# Tuning a minibinder against carbamoyl-phosphate synthase

The target was a sequence from the glutamine-hydrolyzing carbamoyl-phosphate synthase of Bacillota, an enzyme that supplies arginine and pyrimidine synthesis.

Target: MKRYLILEDGSIYEGEGFGADCESSGEVVFTTGMTGYQEAITDQSYADQILVFTNPLIGNYGITLADYESLEPQIKGVVCHQVARHPDNWRMQTTLPKFLERLNIPGLQGIDTRELVKKLRIHGTLKGKITDSKENAVKIAQELKEKILLKV

Starting minibinder, 66 residues: QPPKHIEPEDLGFNYIMINIYLRKLRRALRNAGSPAGRARVRESRRKLRRYIAGFIIARRVVLAAQ

Modelled complex:
Amino acid sequence: MKRYLILEDGSIYEGEGFGADCESSGEVVFTTGMTGYQEAITDQSYADQILVFTNPLIGNYGITLADYESLEPQIKGVVCHQVARHPDNWRMQTTLPKFLERLNIPGLQGIDTRELVKKLRIHGTLKGKITDSKENAVKIAQELKEKILLKV
Amino acid sequence: QPPKHIEPEDLGFNYIMINIYLRKLRRALRNAGSPAGRARVRESRRKLRRYIAGFIIARRVVLAAQ
């Protein structure tokens, strides 16, 4: 099913939805491949943000119990090139798509994340919205520009 | 919002959440002498009850489908 990331500058990124079937907005930030995706999505420093992964594939080990502190995710969304729907890890408790779905966090795959990250580096950060329709993209972009996404 | 269907993956989801809130509860109990610590104890117990109930329901659904 088609899903979109609309940025405050008017950019539209089309991909395939995963995780929860809902809309969400926040500051769009990226993370490098140096941190694993489970650690990144549970990192409190990303609260209220839409997180872009630079790895070509995420979710390949599912969601597992770990020695480090796992916290309930507070991110607003996940954007990536590809997500694993059938990870090859017998130790996993669930998949990344299912985990996000049950936590009401939308995901978007099939995105040219290299191009998106280049844009984010130029602008610093951009406000964005994950949505199921691009029909109101101009209005959405304007609302993002004018709205202070509560800085807290 | 409750899920439409209980799936085998709901066992794993609830198991992960139980473990998260067990760790939170243990930490909160170390600081239970403060109002903030007591509030975190109450919240962690509430969450644990929810996810334990979810685990039990998911297990019954899986077993009934066999």

The target site combined a helical face (K98, F99, R102 and L103) with loops containing I63 to L65, Y68 to E72 and Q93 to T95. The binder met it with its first helix and the loop preceding it.

Every structure and binding outcome here was computed, not measured. Each variant was built on and compared with the parent, the best design up to that point.

## 1. E to K at position 9

Binder E9, in the first helix, rested against target K98. The prediction gave reason to expect much weaker binding with lysine there, and the model could not place the variant reliably. Reversing the charge probably set up repulsion with K98.

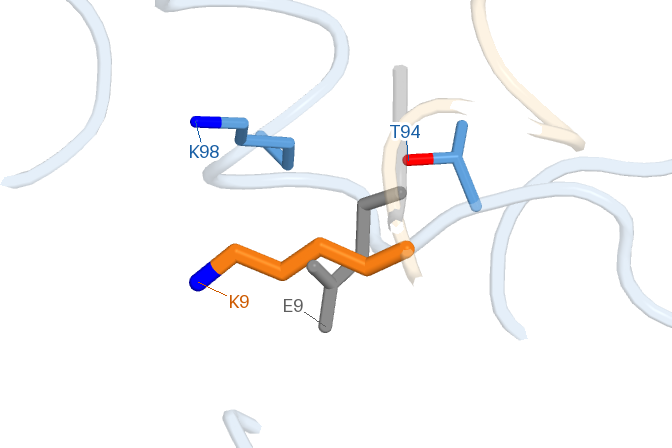
E to K at position 9 near target T94 and K98, with the old side chain gray, the new one orange and target residues blue. Here and below, any dashes link polar atoms that lie close in one sampled model; only those that persist from model to model count as bonds in the text.

## 2. E to N at position 7, Y to L at 15, Y to H at 21

Binder E7, in the opening loop, formed a salt bridge with target K98. On the first helix, Y15 touched target L65 and Q93, and Y21 hydrogen-bonded to target E72. This variant performed worse than the parent in the prediction, and its position was uncertain. Losing a charge or shortening either tyrosine could have been responsible.

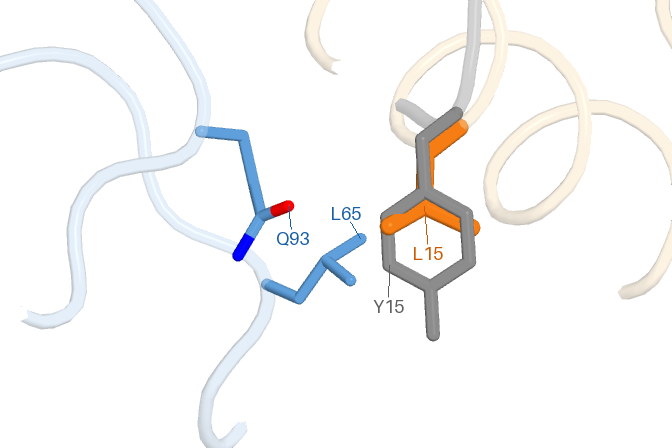
Y to L at position 15, with target L65 and Q93.

## 3. F to K at position 13

Binder F13 nestled against F99, R102 and L103 on the target helix. With lysine instead, the modelled complex was far less stable and had no dependable arrangement. A positive charge likely suited neither the hydrophobic patch nor the neighboring arginine.

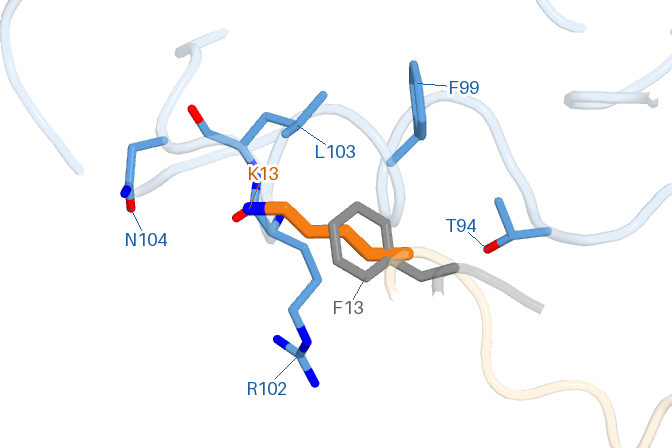
F to K at position 13, overlaid on the parent's pose, with target F99, R102 and L103.

## 4. F to L at position 13, I to R at 20, Y to R at 21

Besides F13, these mutations replaced binder I20, which touched target S70 and L71, and Y21, the partner of target E72. Predicted binding was much weaker, with no convincing placement. Removing aromatic rings and adding bulky charges may both have hurt, but no single mutation could be blamed.

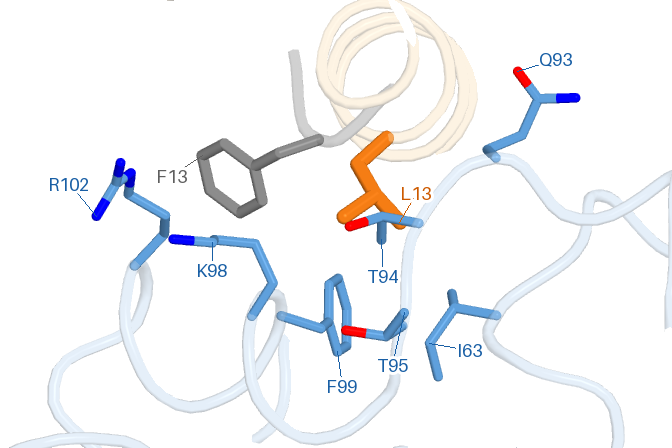
F to L at position 13, overlaid on the parent's pose, with target T94, K98, F99 and R102.

## 5. K to Y at position 47

Binder K47, in the second helix, had no consistent contact with the target. In this binder, tyrosine left predicted binding about the same. It found no steady partner either, which probably explained the tie, although binder K24 gained a salt bridge with target E72. The parent stayed.

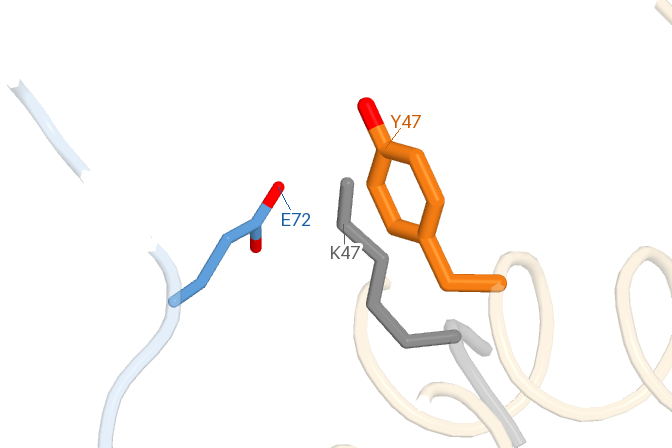
K to Y at position 47, with target E72.

## 6. K to D at position 24

Binder K24, in the first helix, only grazed target L71. There was reason to expect much stronger binding with aspartate, and this variant became the parent.

D24 settled against L71. Binder K47 gained a salt bridge and Y51 a hydrogen bond, both with target E72, while M17 lost touch with target L103. Removing a lysine that could compete for E72 may have let the second helix engage it.

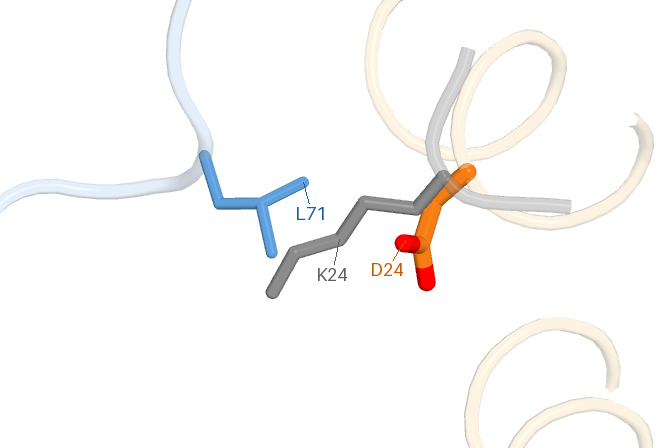
K to D at position 24, with target L71.

## 7. E to D at position 7, I to L at 16, E to R at 43

Binder E7 paired with target K98, I16 touched target I63, L65, Y68 and Q93, and E43 on the second helix had no regular partner. The variant outperformed the parent in the model, so all three mutations were carried forward.

D7 kept the salt bridge, L16 traded I63 for target F99, and R43 brushed target L71. Binder D10 gained a salt bridge with K98, while Y15 left L65. Better hydrophobic fit or extra charge pairing may have helped, but the contributions could not be separated.

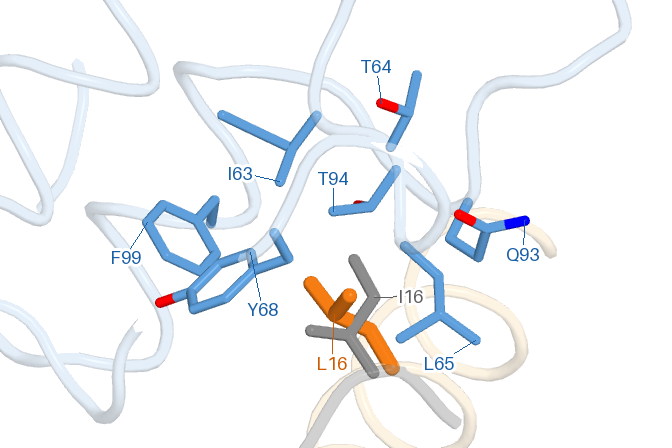
I to L at position 16, with target I63, L65, Y68, Q93 and F99.

## 8. I to A at position 20, R to Q at 50, Y to F at 51

Binder I20 now lay against target Y68 and L71. On the second helix, R50 skimmed target R102 and Y51 hydrogen-bonded to target E72. With these mutations, the complex was predicted to be far less stable, and no trustworthy pose emerged. Alanine offered less hydrophobic surface and phenylalanine lacked the bonding hydroxyl, so either was a plausible culprit.

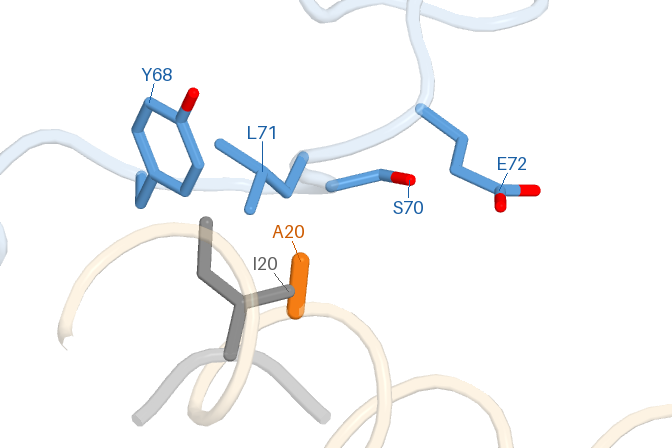
I to A at position 20, with target Y68, S70, L71 and E72.

## 9. N to Q at position 19

Binder N19, in the first helix, leaned on target L65. Computed binding after the mutation was about the same, and the parent was retained. Q19 still touched L65, suggesting room for a slightly longer neutral amide.

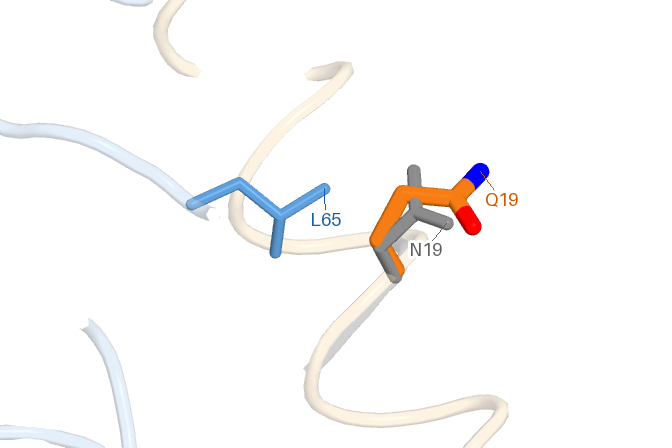
N to Q at position 19, with target L65.

## 10. N to R at position 19

The same asparagine beside target L65 became arginine. This reduced predicted binding. R19 kept the L65 contact, but binder D10 lost its salt bridge with target K98, and Y15 lost target Q93. The larger, charged side chain may have nudged the helix out of place.

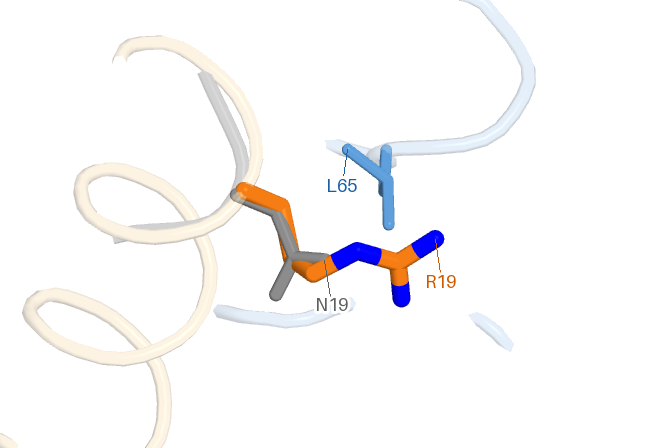
N to R at position 19, with target L65.

## 11. K to Y at position 47

In the current parent, binder K47 formed a salt bridge with target E72. This time the model gave reason to expect weaker binding. Y47 hardly reached E72 and could not replace the charge pair. A mutation that was neutral in variant 5 apparently became costly once the lysine had a partner.

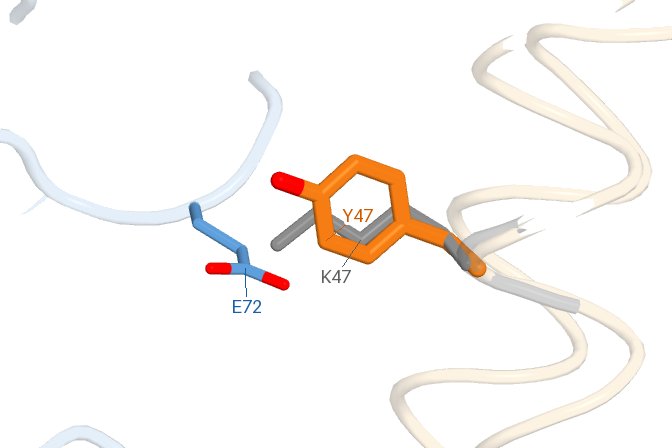
K to Y at position 47, with target E72.

## 12. D to W at position 10

Binder D10, early in the first helix, formed salt bridges with target K98 and R102. The tryptophan variant fared worse than the parent in the prediction. W10 lay against R102 but lost the charge pairing. Binder H5 also lost its backbone hydrogen bond to R102, and Y15 and Y21 their packing against target Q93 and E72, respectively. This basic patch seemed to prefer a small acid.

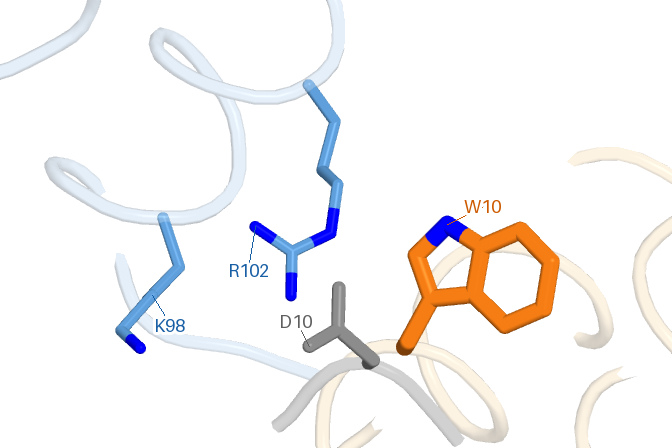
D to W at position 10, with target K98 and R102.

## 13. I to K at position 20

Binder I20 sat against target Y68 and L71. With lysine there, the modelled complex was much less stable and could not be positioned reliably. Despite the acidic residues nearby, this spot appeared to need hydrophobic packing, consistent with variants 4 and 8.

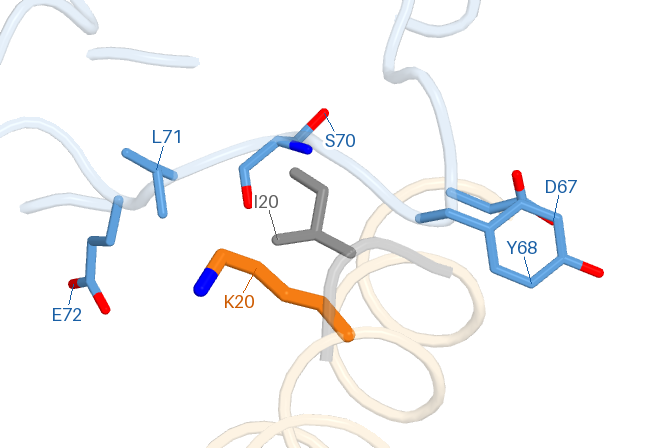
I to K at position 20, with target D67, Y68, S70, L71 and E72.

## 14. R to E at position 50

Binder R50 made only glancing contact with target R102. Predicted binding after the charge reversal was essentially unchanged, and the parent stayed. E50 found no lasting partner, suggesting that this position mattered little.

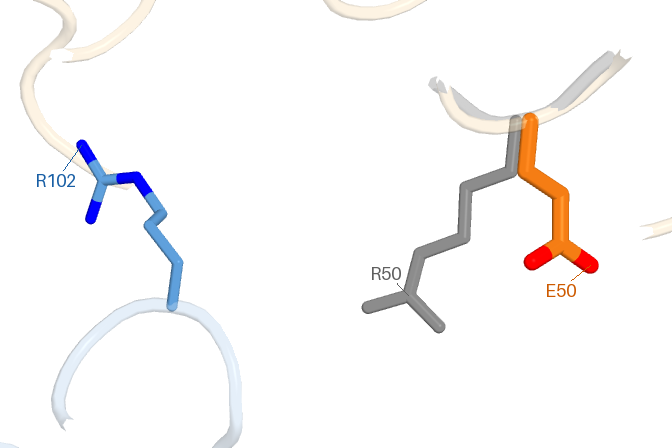
R to E at position 50, with target R102.

## 15. E to Y at position 9, L to Q at 16, K to I at 47

Binder E9 now hydrogen-bonded to target T95, made a backbone hydrogen bond with T94 and touched K98. L16 lay among target L65, Y68, Q93 and F99, and K47 paired with target E72. Together, the mutations sharply reduced predicted binding and left the pose uncertain. Each removed chemistry that seemed to suit its surroundings, so their separate costs were unknown.

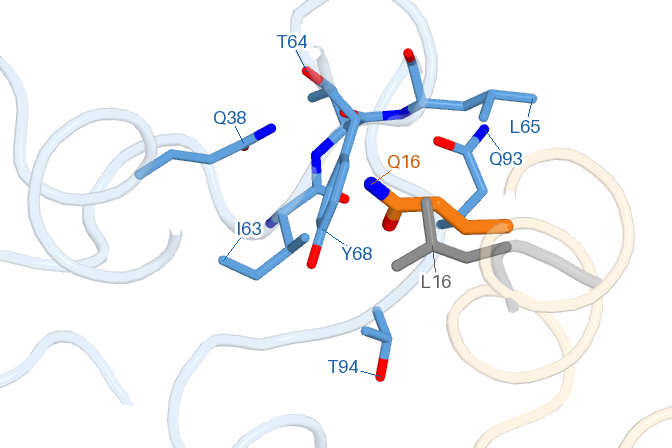
L to Q at position 16, overlaid on the parent's pose, with target I63, L65, Y68 and Q93.

## 16. H to N at position 5

Binder H5, in the opening loop, made a backbone hydrogen bond with target R102. There was reason to expect stronger binding with asparagine, and this variant became the parent. N5 only brushed target K98 and R102, while binder K4 took over the backbone bond. The loop may have settled more comfortably, though the contacts did not clearly explain the gain.

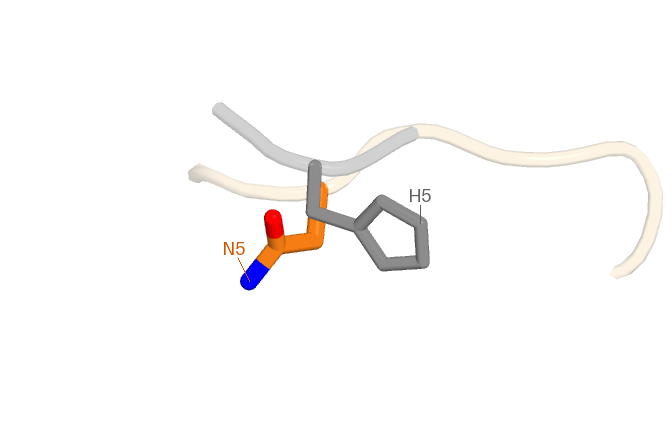
H to N at position 5, with no target residue close enough to draw.

## 17. Y to E at position 51

Binder Y51 hydrogen-bonded to target E72. The glutamate variant performed far worse than the parent in the model, with no credible placement. Replacing a hydrogen-bond donor with a negative charge probably turned attraction to E72 into repulsion.

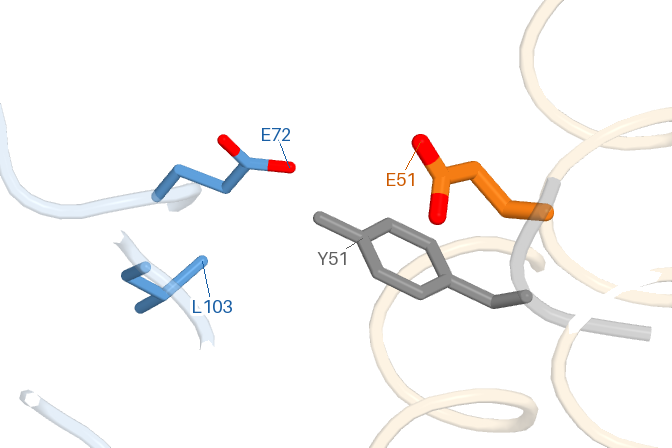
Y to E at position 51, overlaid on the parent's pose, with target E72 and L103.

## The resulting design

Variant 16 was the best overall, with a confidently modelled interface and far better predicted binding than the start. It carried H to N at position 5, E to D at 7, I to L at 16, K to D at 24 and E to R at 43.

Final sequence: QPPKNIDPEDLGFNYLMINIYLRDLRRALRNAGSPAGRARVRRSRRKLRRYIAGFIIARRVVLAAQ

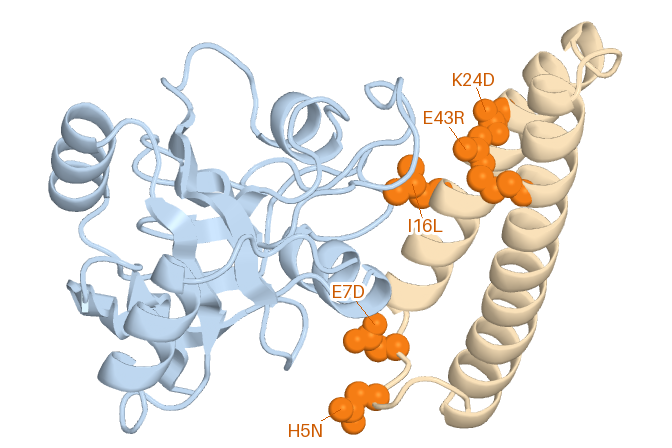
The final complex, with the target pale blue, the binder pale orange and side chains that differ from the start as orange spheres.

## What this target wants

The predictions favored a hydrophobic stripe on the binder's first helix: F13 against target F99 and L103, L16 among target L65, Y68 and F99, and I20 against target Y68 and L71. The evidence for position 16 came only from combined mutations.

At one end, they favored acids at binder positions 7, 9 and 10, facing target K98 and R102, with asparagine at 5. At the other, they favored aspartate at 24, with K47 and the hydrogen-bond donors Y21 and Y51 around target E72. Position 19 accepted either neutral amide, and position 50 either charge.

The predictions argued against lysine at 9, 13 or 20, tryptophan at 10, arginine at 19, glutamate at 51, and giving up K47 once it paired with target E72.